# Reshaping a minibinder for ribosomal protein uL24

Our target was large ribosomal subunit protein uL24, from unclassified Armatimonadota: MGRQGLGIKRGDEVVVISGDDSKRRGEVLRVLRAQGKLVIQGVNMVTRHRRGGRRTSVQQMQSGRIEMPAPVDVSNVRLVCPRCDRPTTVRYVAAGDGGRTRACKKCQETLDDV

Our starting design was a helical minibinder of 78 residues: DKLEEAKEILKEVRKKLEEKEPDYKELAELAEKAINIVMKYGYYDFALKAYMLKLELQGIKDDRDIEEAKEILEELLQ

Predicted starting complex, target first:
Amino acid sequence: MGRQGLGIKRGDEVVVISGDDSKRRGEVLRVLRAQGKLVIQGVNMVTRHRRGGRRTSVQQMQSGRIEMPAPVDVSNVRLVCPRCDRPTTVRYVAAGDGGRTRACKKCQETLDDV
Amino acid sequence: DKLEEAKEILKEVRKKLEEKEPDYKELAELAEKAINIVMKYGYYDFALKAYMLKLELQGIKDDRDIEEAKEILEELLQ
Repeated sequence: MGRQGLGIKRGDEVVVISGDDSKRRGEVLRVLRAQGKLVIQGVNMVTRHRRGGRRTSVQQMQSGRIEMPAPVDVSNVRLVCPRCDRPTTVRYVAAGDGGRTRACKKCQETLDDV
Repeated sequence: DKLEEAKEILKEVRKKLEEKEPDYKELAELAEKAINIVMKYGYYDFALKAYMLKLELQGIKDDRDIEEAKEILEELLQ
């Protein structure tokens, strides 16, 4: 499927390249493959309240409020390579056992999580 | 205790997810209920993971997605 997050996996660091969170970096907490979206720590935070705080403003949430990361479209992020610390594109290269492994397009090193 | 109350709801989600034709909208609503319970009592790490479960349930299209939801459930119910 073309919705596998451009080779991005849970635990990867990514940087936002567009929108209100542009230039913000964070760890991928979940890849929502069917939706083509990511959940990224500290990125796209929205306020959540369900109890008697339905009318609670963000300011009133300081003692018990929750902000949760809403999904971000994978097209709005780039993988940050753990070796060269630059936003990059994933290349897939053949592994010795006939599988694929991820490599950084910029520094040509394999990414470490496979 | 309220964490256990939320876990009981998620055990129901786990049970129904094994059914032949699960109602994923219903399961997502159950996850939402569990989230709301634990947020009132400060179990925010659990709430975040249950929120991930809800998001995954809302987007299920094939067996791989179902397995992803089951992984989150098992983490929550440990």

The site on the target mixed positive charges, including Arg30, Arg33, Arg48 and Arg51, with nonpolar residues such as Leu32, Val39, Ile66 and Pro71. The binder faced it with its second, third and fourth helices and nearby loops. Each trial began from the best design so far, which we'll call the parent. Both the structures and the effects on binding were computed, and neither has been tested experimentally.

## Trial 1: I35W and K61W

With I35W and K61W together, predicted binding was weaker. In the parent, Ile35 on helix 2 lay against the target's Arg48, and the loop residue Lys61 against the target's Ala34. The mutant could not be placed reliably. Tryptophan may have been too bulky at either position, but we cannot tell which.

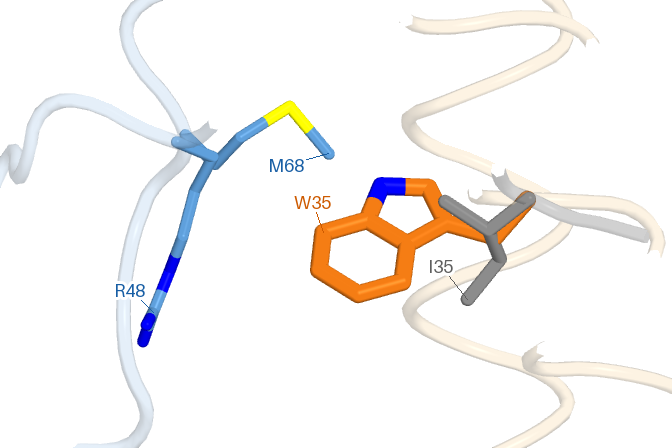
I35W beside target Arg48 and Met68, with the old side chain gray, the new one orange and target residues blue, as in all the close-ups. Throughout, dashed lines are the polar contacts of just the one model drawn; the discussion ignores those that don't recur across predictions.

## Trial 2: K40G and A47L

K40G with A47L left predicted binding about the same, so the parent stayed. Glycine gave up the binder loop's packing against target Arg51 and only grazed Met61 and Ile66. On helix 3, Ala47 had brushed target Met68, whereas leucine rested on Ile66. A loss and a gain may have cancelled.

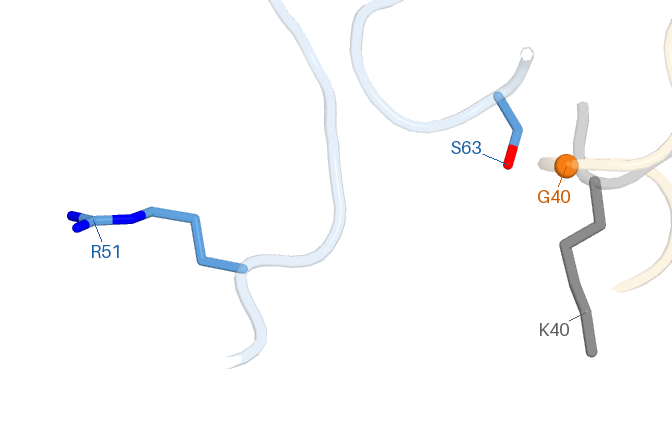
K40G with target Arg51 and Ser63.

## Trial 3: L55S

L55S made predicted binding much weaker. Leu55, on binder helix 3, had nestled against target Leu32 and Pro71 while its backbone hydrogen-bonded to Gln35. With serine, no dependable binding arrangement emerged. Its tiny polar side chain probably covered too little of that nonpolar patch.

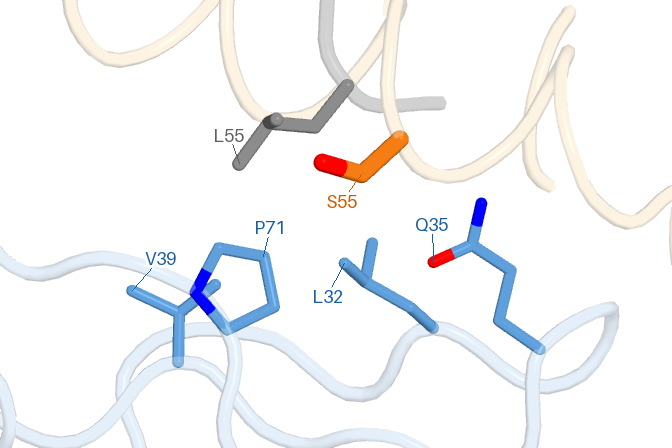
L55S among target Leu32, Gln35, Val39 and Pro71.

## Trial 4: I35L and E71M

The pair I35L and E71M underperformed in silico. Binder Ile35 had leaned on target Arg48, while Glu71, on helix 4, scarcely reached target Arg30. Leucine changes isoleucine's branching, and methionine removes a negative charge facing a basic surface. Either could have mattered, but the mutant's placement was too uncertain to say.

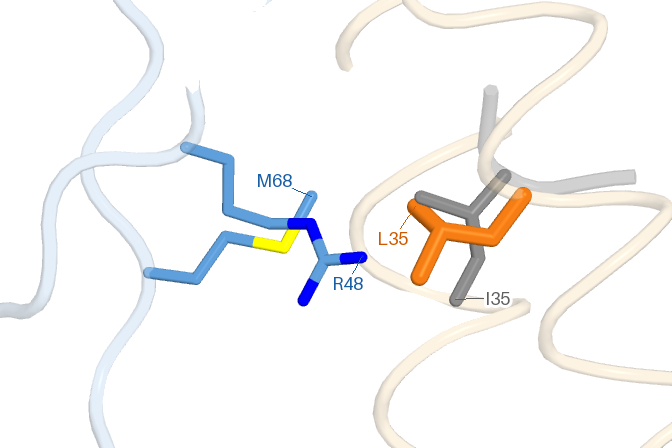
I35L next to target Arg48 and Met68.

## Trial 5: E68L

The predicted effect of E68L was negative. From binder helix 4, Glu68 had made both a salt bridge and a backbone hydrogen bond to target Arg30. The mutant's contacts were unresolved, but leucine cannot pair with a charge, so it plausibly suited this arginine-rich edge less well.

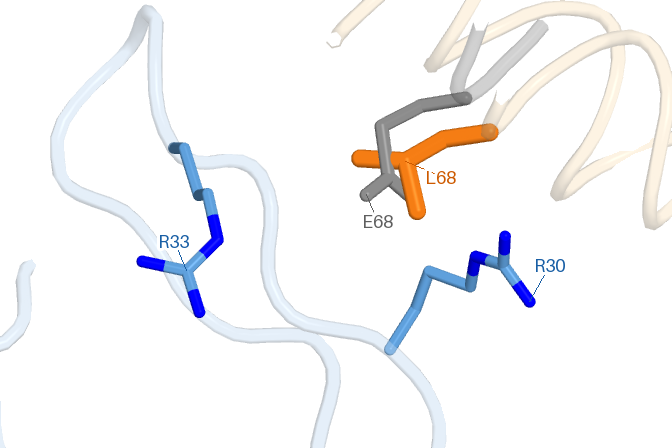
E68L facing target Arg30 and Arg33.

## Trial 6: R64Y

R64Y was disfavored by the calculation. Arg64, on binder helix 4, had lain against target Arg33, and you might expect removing one of two neighboring positive charges to help. Arginines can stack, however, and that packing may have been useful. Without a trustworthy model of the mutant complex, this remained a guess.

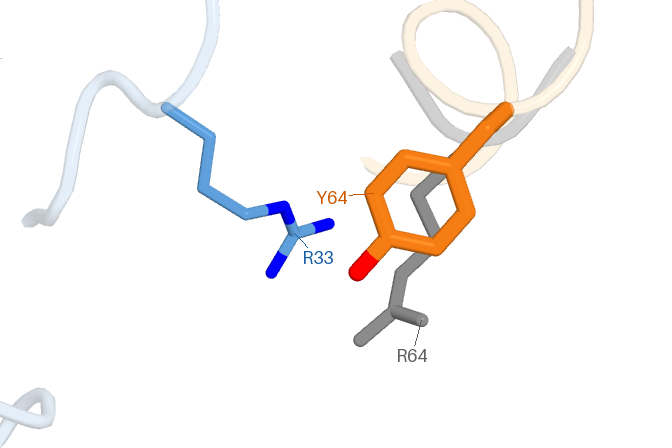
R64Y near target Arg33, with the variant laid onto the earlier design's pose.

## Trial 7: E32D and E68I

Combining E32D with E68I weakened predicted binding. Binder Glu32, on helix 2, had formed a salt bridge with target Arg48, as binder Glu68 had with Arg30. Aspartate shortens the reach of one charge, and isoleucine removes the other. Either might have hurt, though the mutant gave no clear binding geometry to inspect.

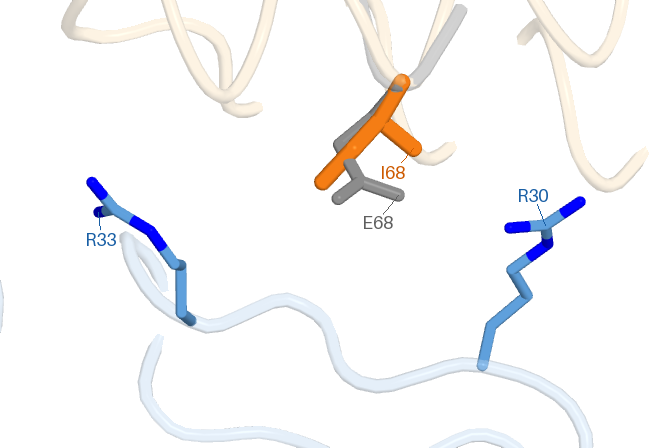
E68I alongside target Arg30 and Arg33.

## Trial 8: K40G and I72Y

With K40G and I72Y, the modelled interface improved, and both mutations entered the parent. Where binder Lys40 had rested on target Arg51, Gly40 made a hydrogen bond to target Ser63, backbone to backbone. On helix 4, Tyr72 kept isoleucine's contact with target Arg30, offering an aromatic ring, a good partner for arginine.

Elsewhere, binder Met39 gained packing against target His49 and Arg50, and binder Glu75 formed a salt bridge with Arg10, although binder Glu68 lost its bridge to Arg30. K40G had brought no net gain alongside A47L, which hinted at a role for tyrosine without isolating it.

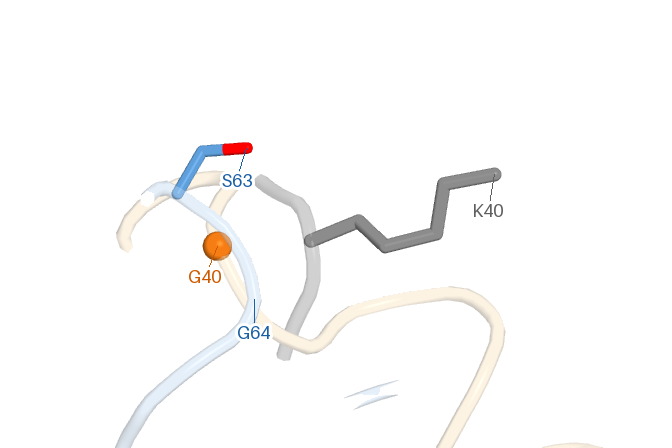
K40G near target Ser63 and Gly64, with the old binder laid onto the new pose.

## Trial 9: Y41R and L55Q

Y41R plus L55Q underperformed the new parent in silico. In the binder's loop, Tyr41 had only skimmed target Arg50, and arginine put a like charge beside it. Binder Gln55 retained leucine's contacts with target Leu32, Pro71 and Gln35. Repulsion was thus a plausible cause, though glutamine's polarity could also have carried a cost.

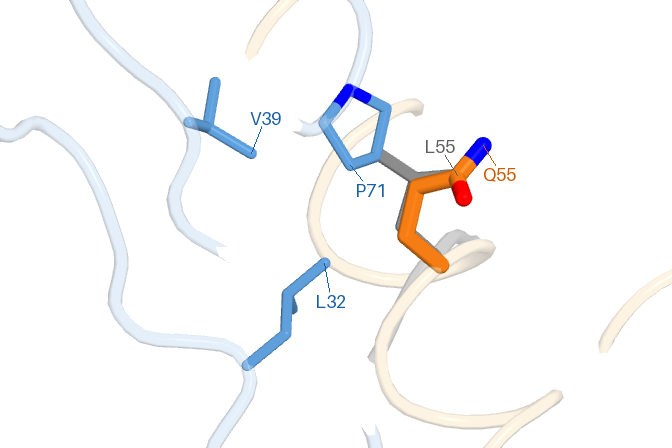
L55Q among target Leu32, Val39 and Pro71.

## Trial 10: E32W

E32W had a strongly negative predicted effect. Tryptophan still lay against target Arg48, but the salt bridge from binder Glu32 was gone. Binder Lys54 also no longer sat near Arg48, yet easing that like-charge encounter did not compensate. Apparently this arginine was better served by an opposite charge than by a large ring.

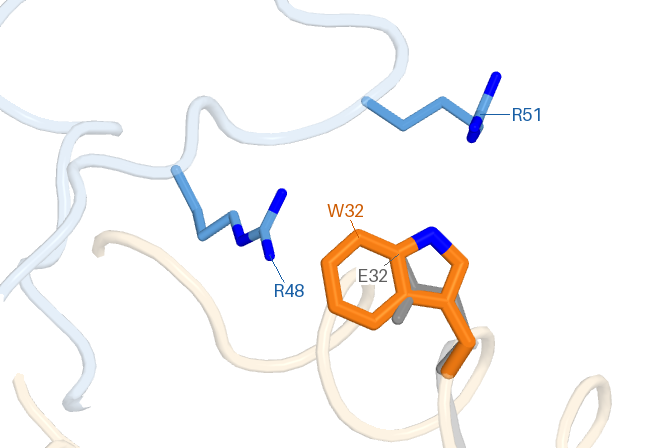
E32W beside target Arg48 and Arg51.

## Trial 11: E56Y

Predicted binding was far weaker after E56Y. In this parent, Glu56 on helix 3 formed a salt bridge with target Arg30, and with tyrosine the binder found no convincing placement. Since binder Glu68 no longer bridged to Arg30, the mutation may have removed that arginine's main charge partner.

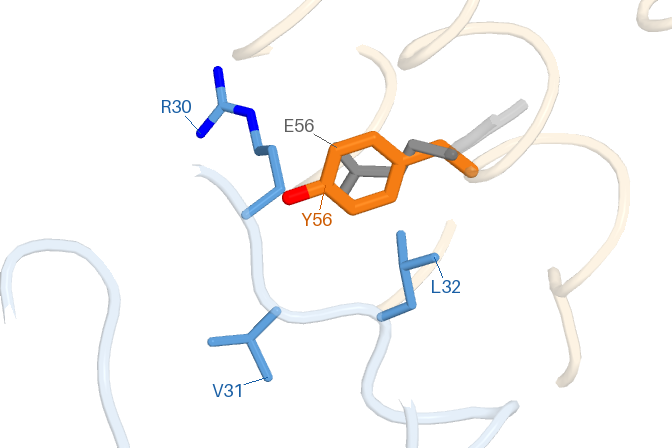
E56Y with target Arg30, Val31 and Leu32.

## Trial 12: K61A

The modelled interface deteriorated with K61A. Lysine and alanine alike made only glancing contact from the binder's loop to target Ala34, so local packing explained little. However, binder Glu68 lost a salt bridge that it made in this parent with target Arg33, suggesting an indirect effect.

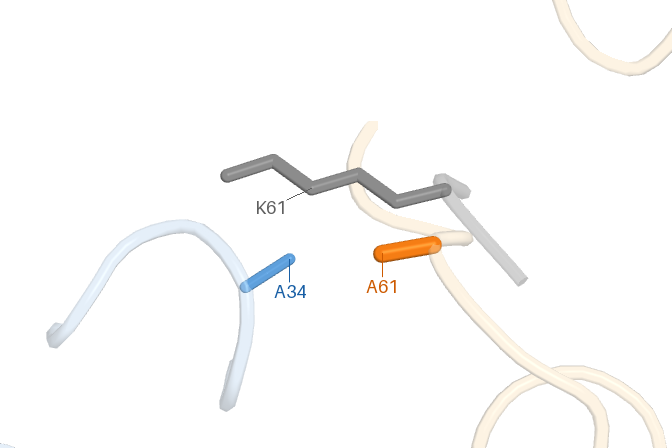
K61A next to target Ala34.

## Trial 13: G40I and E56F

G40I together with E56F was heavily disfavored by the calculation. Binder Gly40 had bonded to the backbone of target Ser63, and binder Glu56 had paired with Arg30; the new contacts could not be established. Isoleucine may have restricted the loop, but after trial 11, swapping the acid for a ring seemed explanation enough.

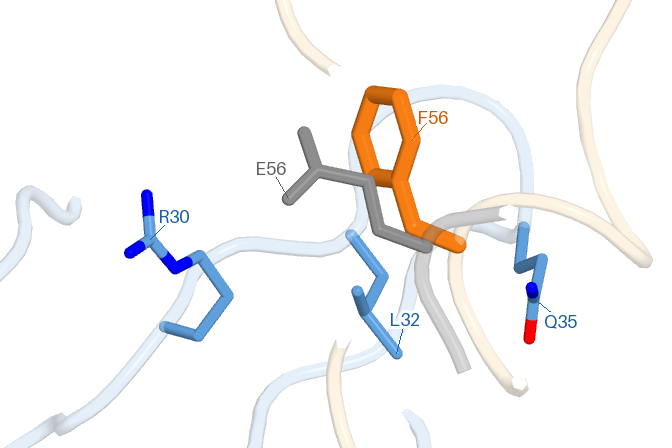
E56F near target Arg30, Leu32 and Gln35.

## Trial 14: M52I

M52I gave stronger predicted binding and was carried forward. From binder helix 3, methionine had touched target Leu29, Arg30 and Val39, while isoleucine kept Arg30 and Val39. The contacts alone did not explain the gain. Perhaps the compact, branched side chain fitted with less flexibility to surrender.

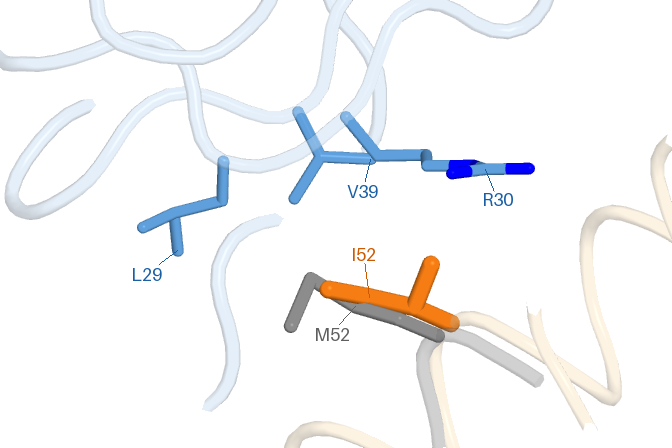
M52I facing target Leu29, Arg30 and Val39.

## Trial 15: G59Y and Y72I

With G59Y and the reversion Y72I, the modelled interface deteriorated sharply. Gly59, on binder helix 3, had hardly met target Ala34 and Gln35, whereas tyrosine pressed against Gln35. Binder Ile72 still contacted target Arg30.

Binder Ile52 lost its contact with target Val39, and binder Leu55 its hydrogen bond to Gln35. Meanwhile, the binder's Lys61 settled on target Ala34 and its Lys2 approached the like-charged Arg50. Added bulk may have shifted helix 3, although losing Tyr72 could have contributed.

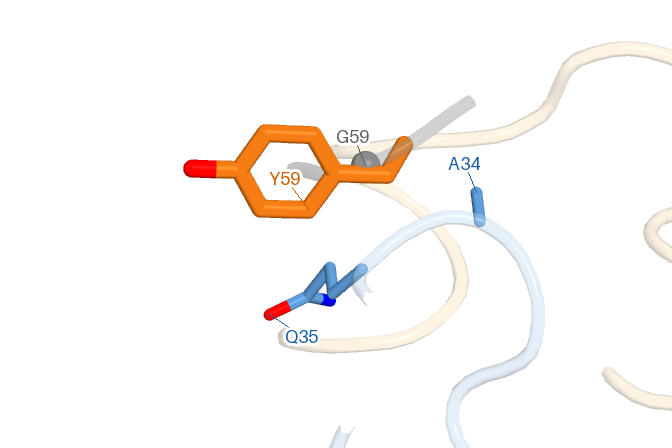
G59Y beside target Ala34 and Gln35.

## Trial 16: E32Q and Y44W

For E32Q with Y44W, the predicted effect was negative. Binder Gln32 lost glutamate's salt bridge and barely reached target Arg48. On helix 3, Trp44 lay against target Ile66 as tyrosine had, and binder Lys61 gained packing on Ala34. The missing charge looked the likelier cause, consistent with trial 10.

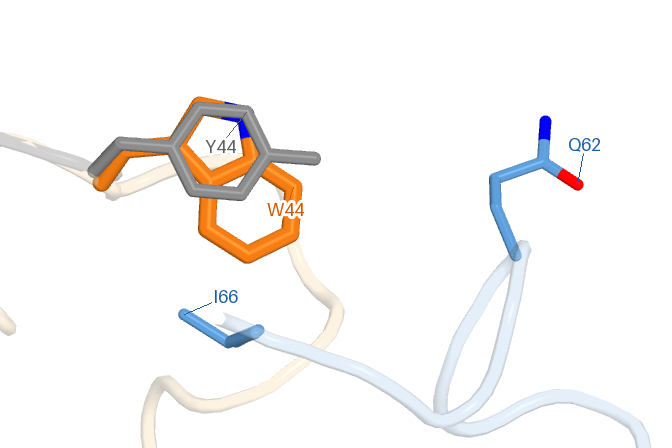
Y44W with target Gln62 and Ile66.

## Trial 17: E32W and R64Y

Together, E32W and R64Y underperformed in silico by a wide margin. Binder Trp32 again traded the salt bridge with target Arg48 for packing, and binder Lys54 was no longer close to that arginine. Binder Tyr64 rested on target Arg33 without the former like charge. Any relief from repulsion seemed too small to offset the lost bridge.

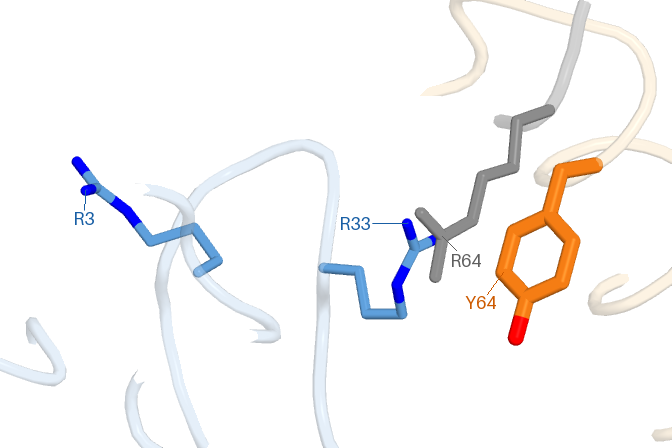
R64Y alongside target Arg3 and Arg33.

## Trial 18: N36D and K61D

The calculation disfavored N36D with K61D. On binder helix 2, Asn36 had hydrogen-bonded to target Arg48; aspartate made a salt bridge there and a backbone hydrogen bond to Arg50. Binder Ile35 also gained packing on Arg48, while binder Asp61 lost lysine's faint contact with Ala34. These mostly promising contacts did not explain the result, though K61A had already suggested a cost to replacing Lys61.

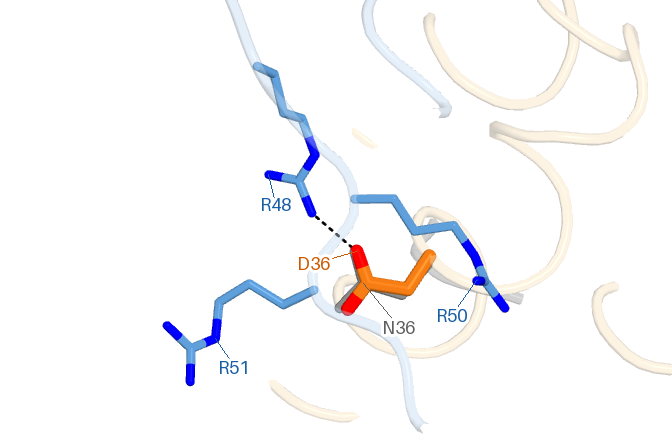
N36D among target Arg48, Arg50 and Arg51.

## Trial 19: N36Q and L55N

N36Q with L55N outperformed the parent in silico, and both were kept. In place of asparagine's hydrogen bond to target Arg48, the longer Gln36 lay along target Arg50 and Arg51 and bonded to the latter's backbone. Binder Asn55 gave up packing on target Leu32 but kept Pro71 and the backbone hydrogen bond to Gln35.

Binder Tyr51 gained packing against target Arg48 and Ala70, while losing its hydrogen bond to the Pro69 backbone. Glutamine's reach may have helped, but neither mutation was tried alone.

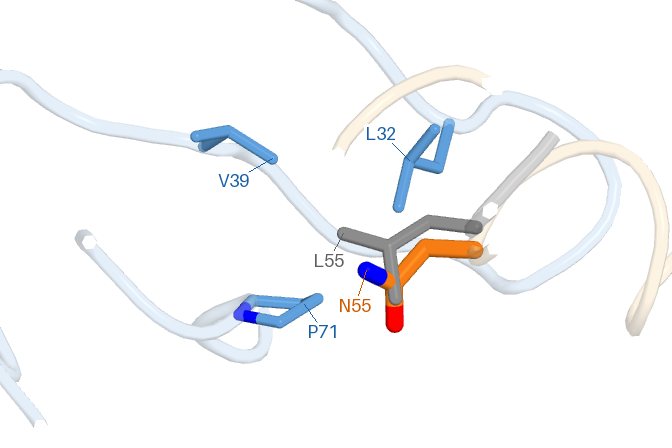
L55N near target Leu32, Val39 and Pro71.

## The final design and its lessons

The best design carried N36Q, K40G, M52I, L55N and I72Y. Its predicted binding was far stronger than the starting design's, and its interface was modelled with confidence.

Its sequence was: DKLEEAKEILKEVRKKLEEKEPDYKELAELAEKAIQIVMGYGYYDFALKAYILKNELQGIKDDRDIEEAKEYLEELLQ

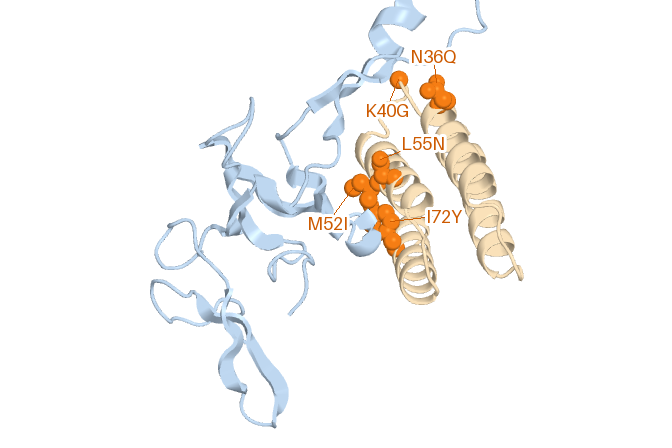
The whole final complex, with the target pale blue, the binder pale orange and side chains that differ from the start as orange spheres.

So what did this target want? Above all, the predictions favored acidic side chains facing its arginines. The clearest cases were binder Glu32 against target Arg48 and binder Glu56 against Arg30. The binder's Asp65 and Glu68 also paired with target Arg33, and its Glu75 with Arg10.

Around those charges, the favored design used nonpolar and aromatic packing: compact Ile52 against target Arg30 and Val39, Tyr72 against target Arg30, and Met39, Tyr44 and Tyr51 along the target stretch from Ile66 to Ala70. It met the target's backbone through Gln36 and Gly40, though each arrived with a partner mutation. At binder position 55, the predictions accepted medium-sized side chains that reached target Pro71: leucine, or asparagine in the company of Gln36.

The predictions argued against serine at binder position 55, tyrosine at 64, nonpolar residues at 68, replacing Lys61 and, less certainly, altering Ile35 or adding bulk at 59. Most consistently, they favored keeping the glutamates at 32 and 56 over exchanging them for aromatic rings.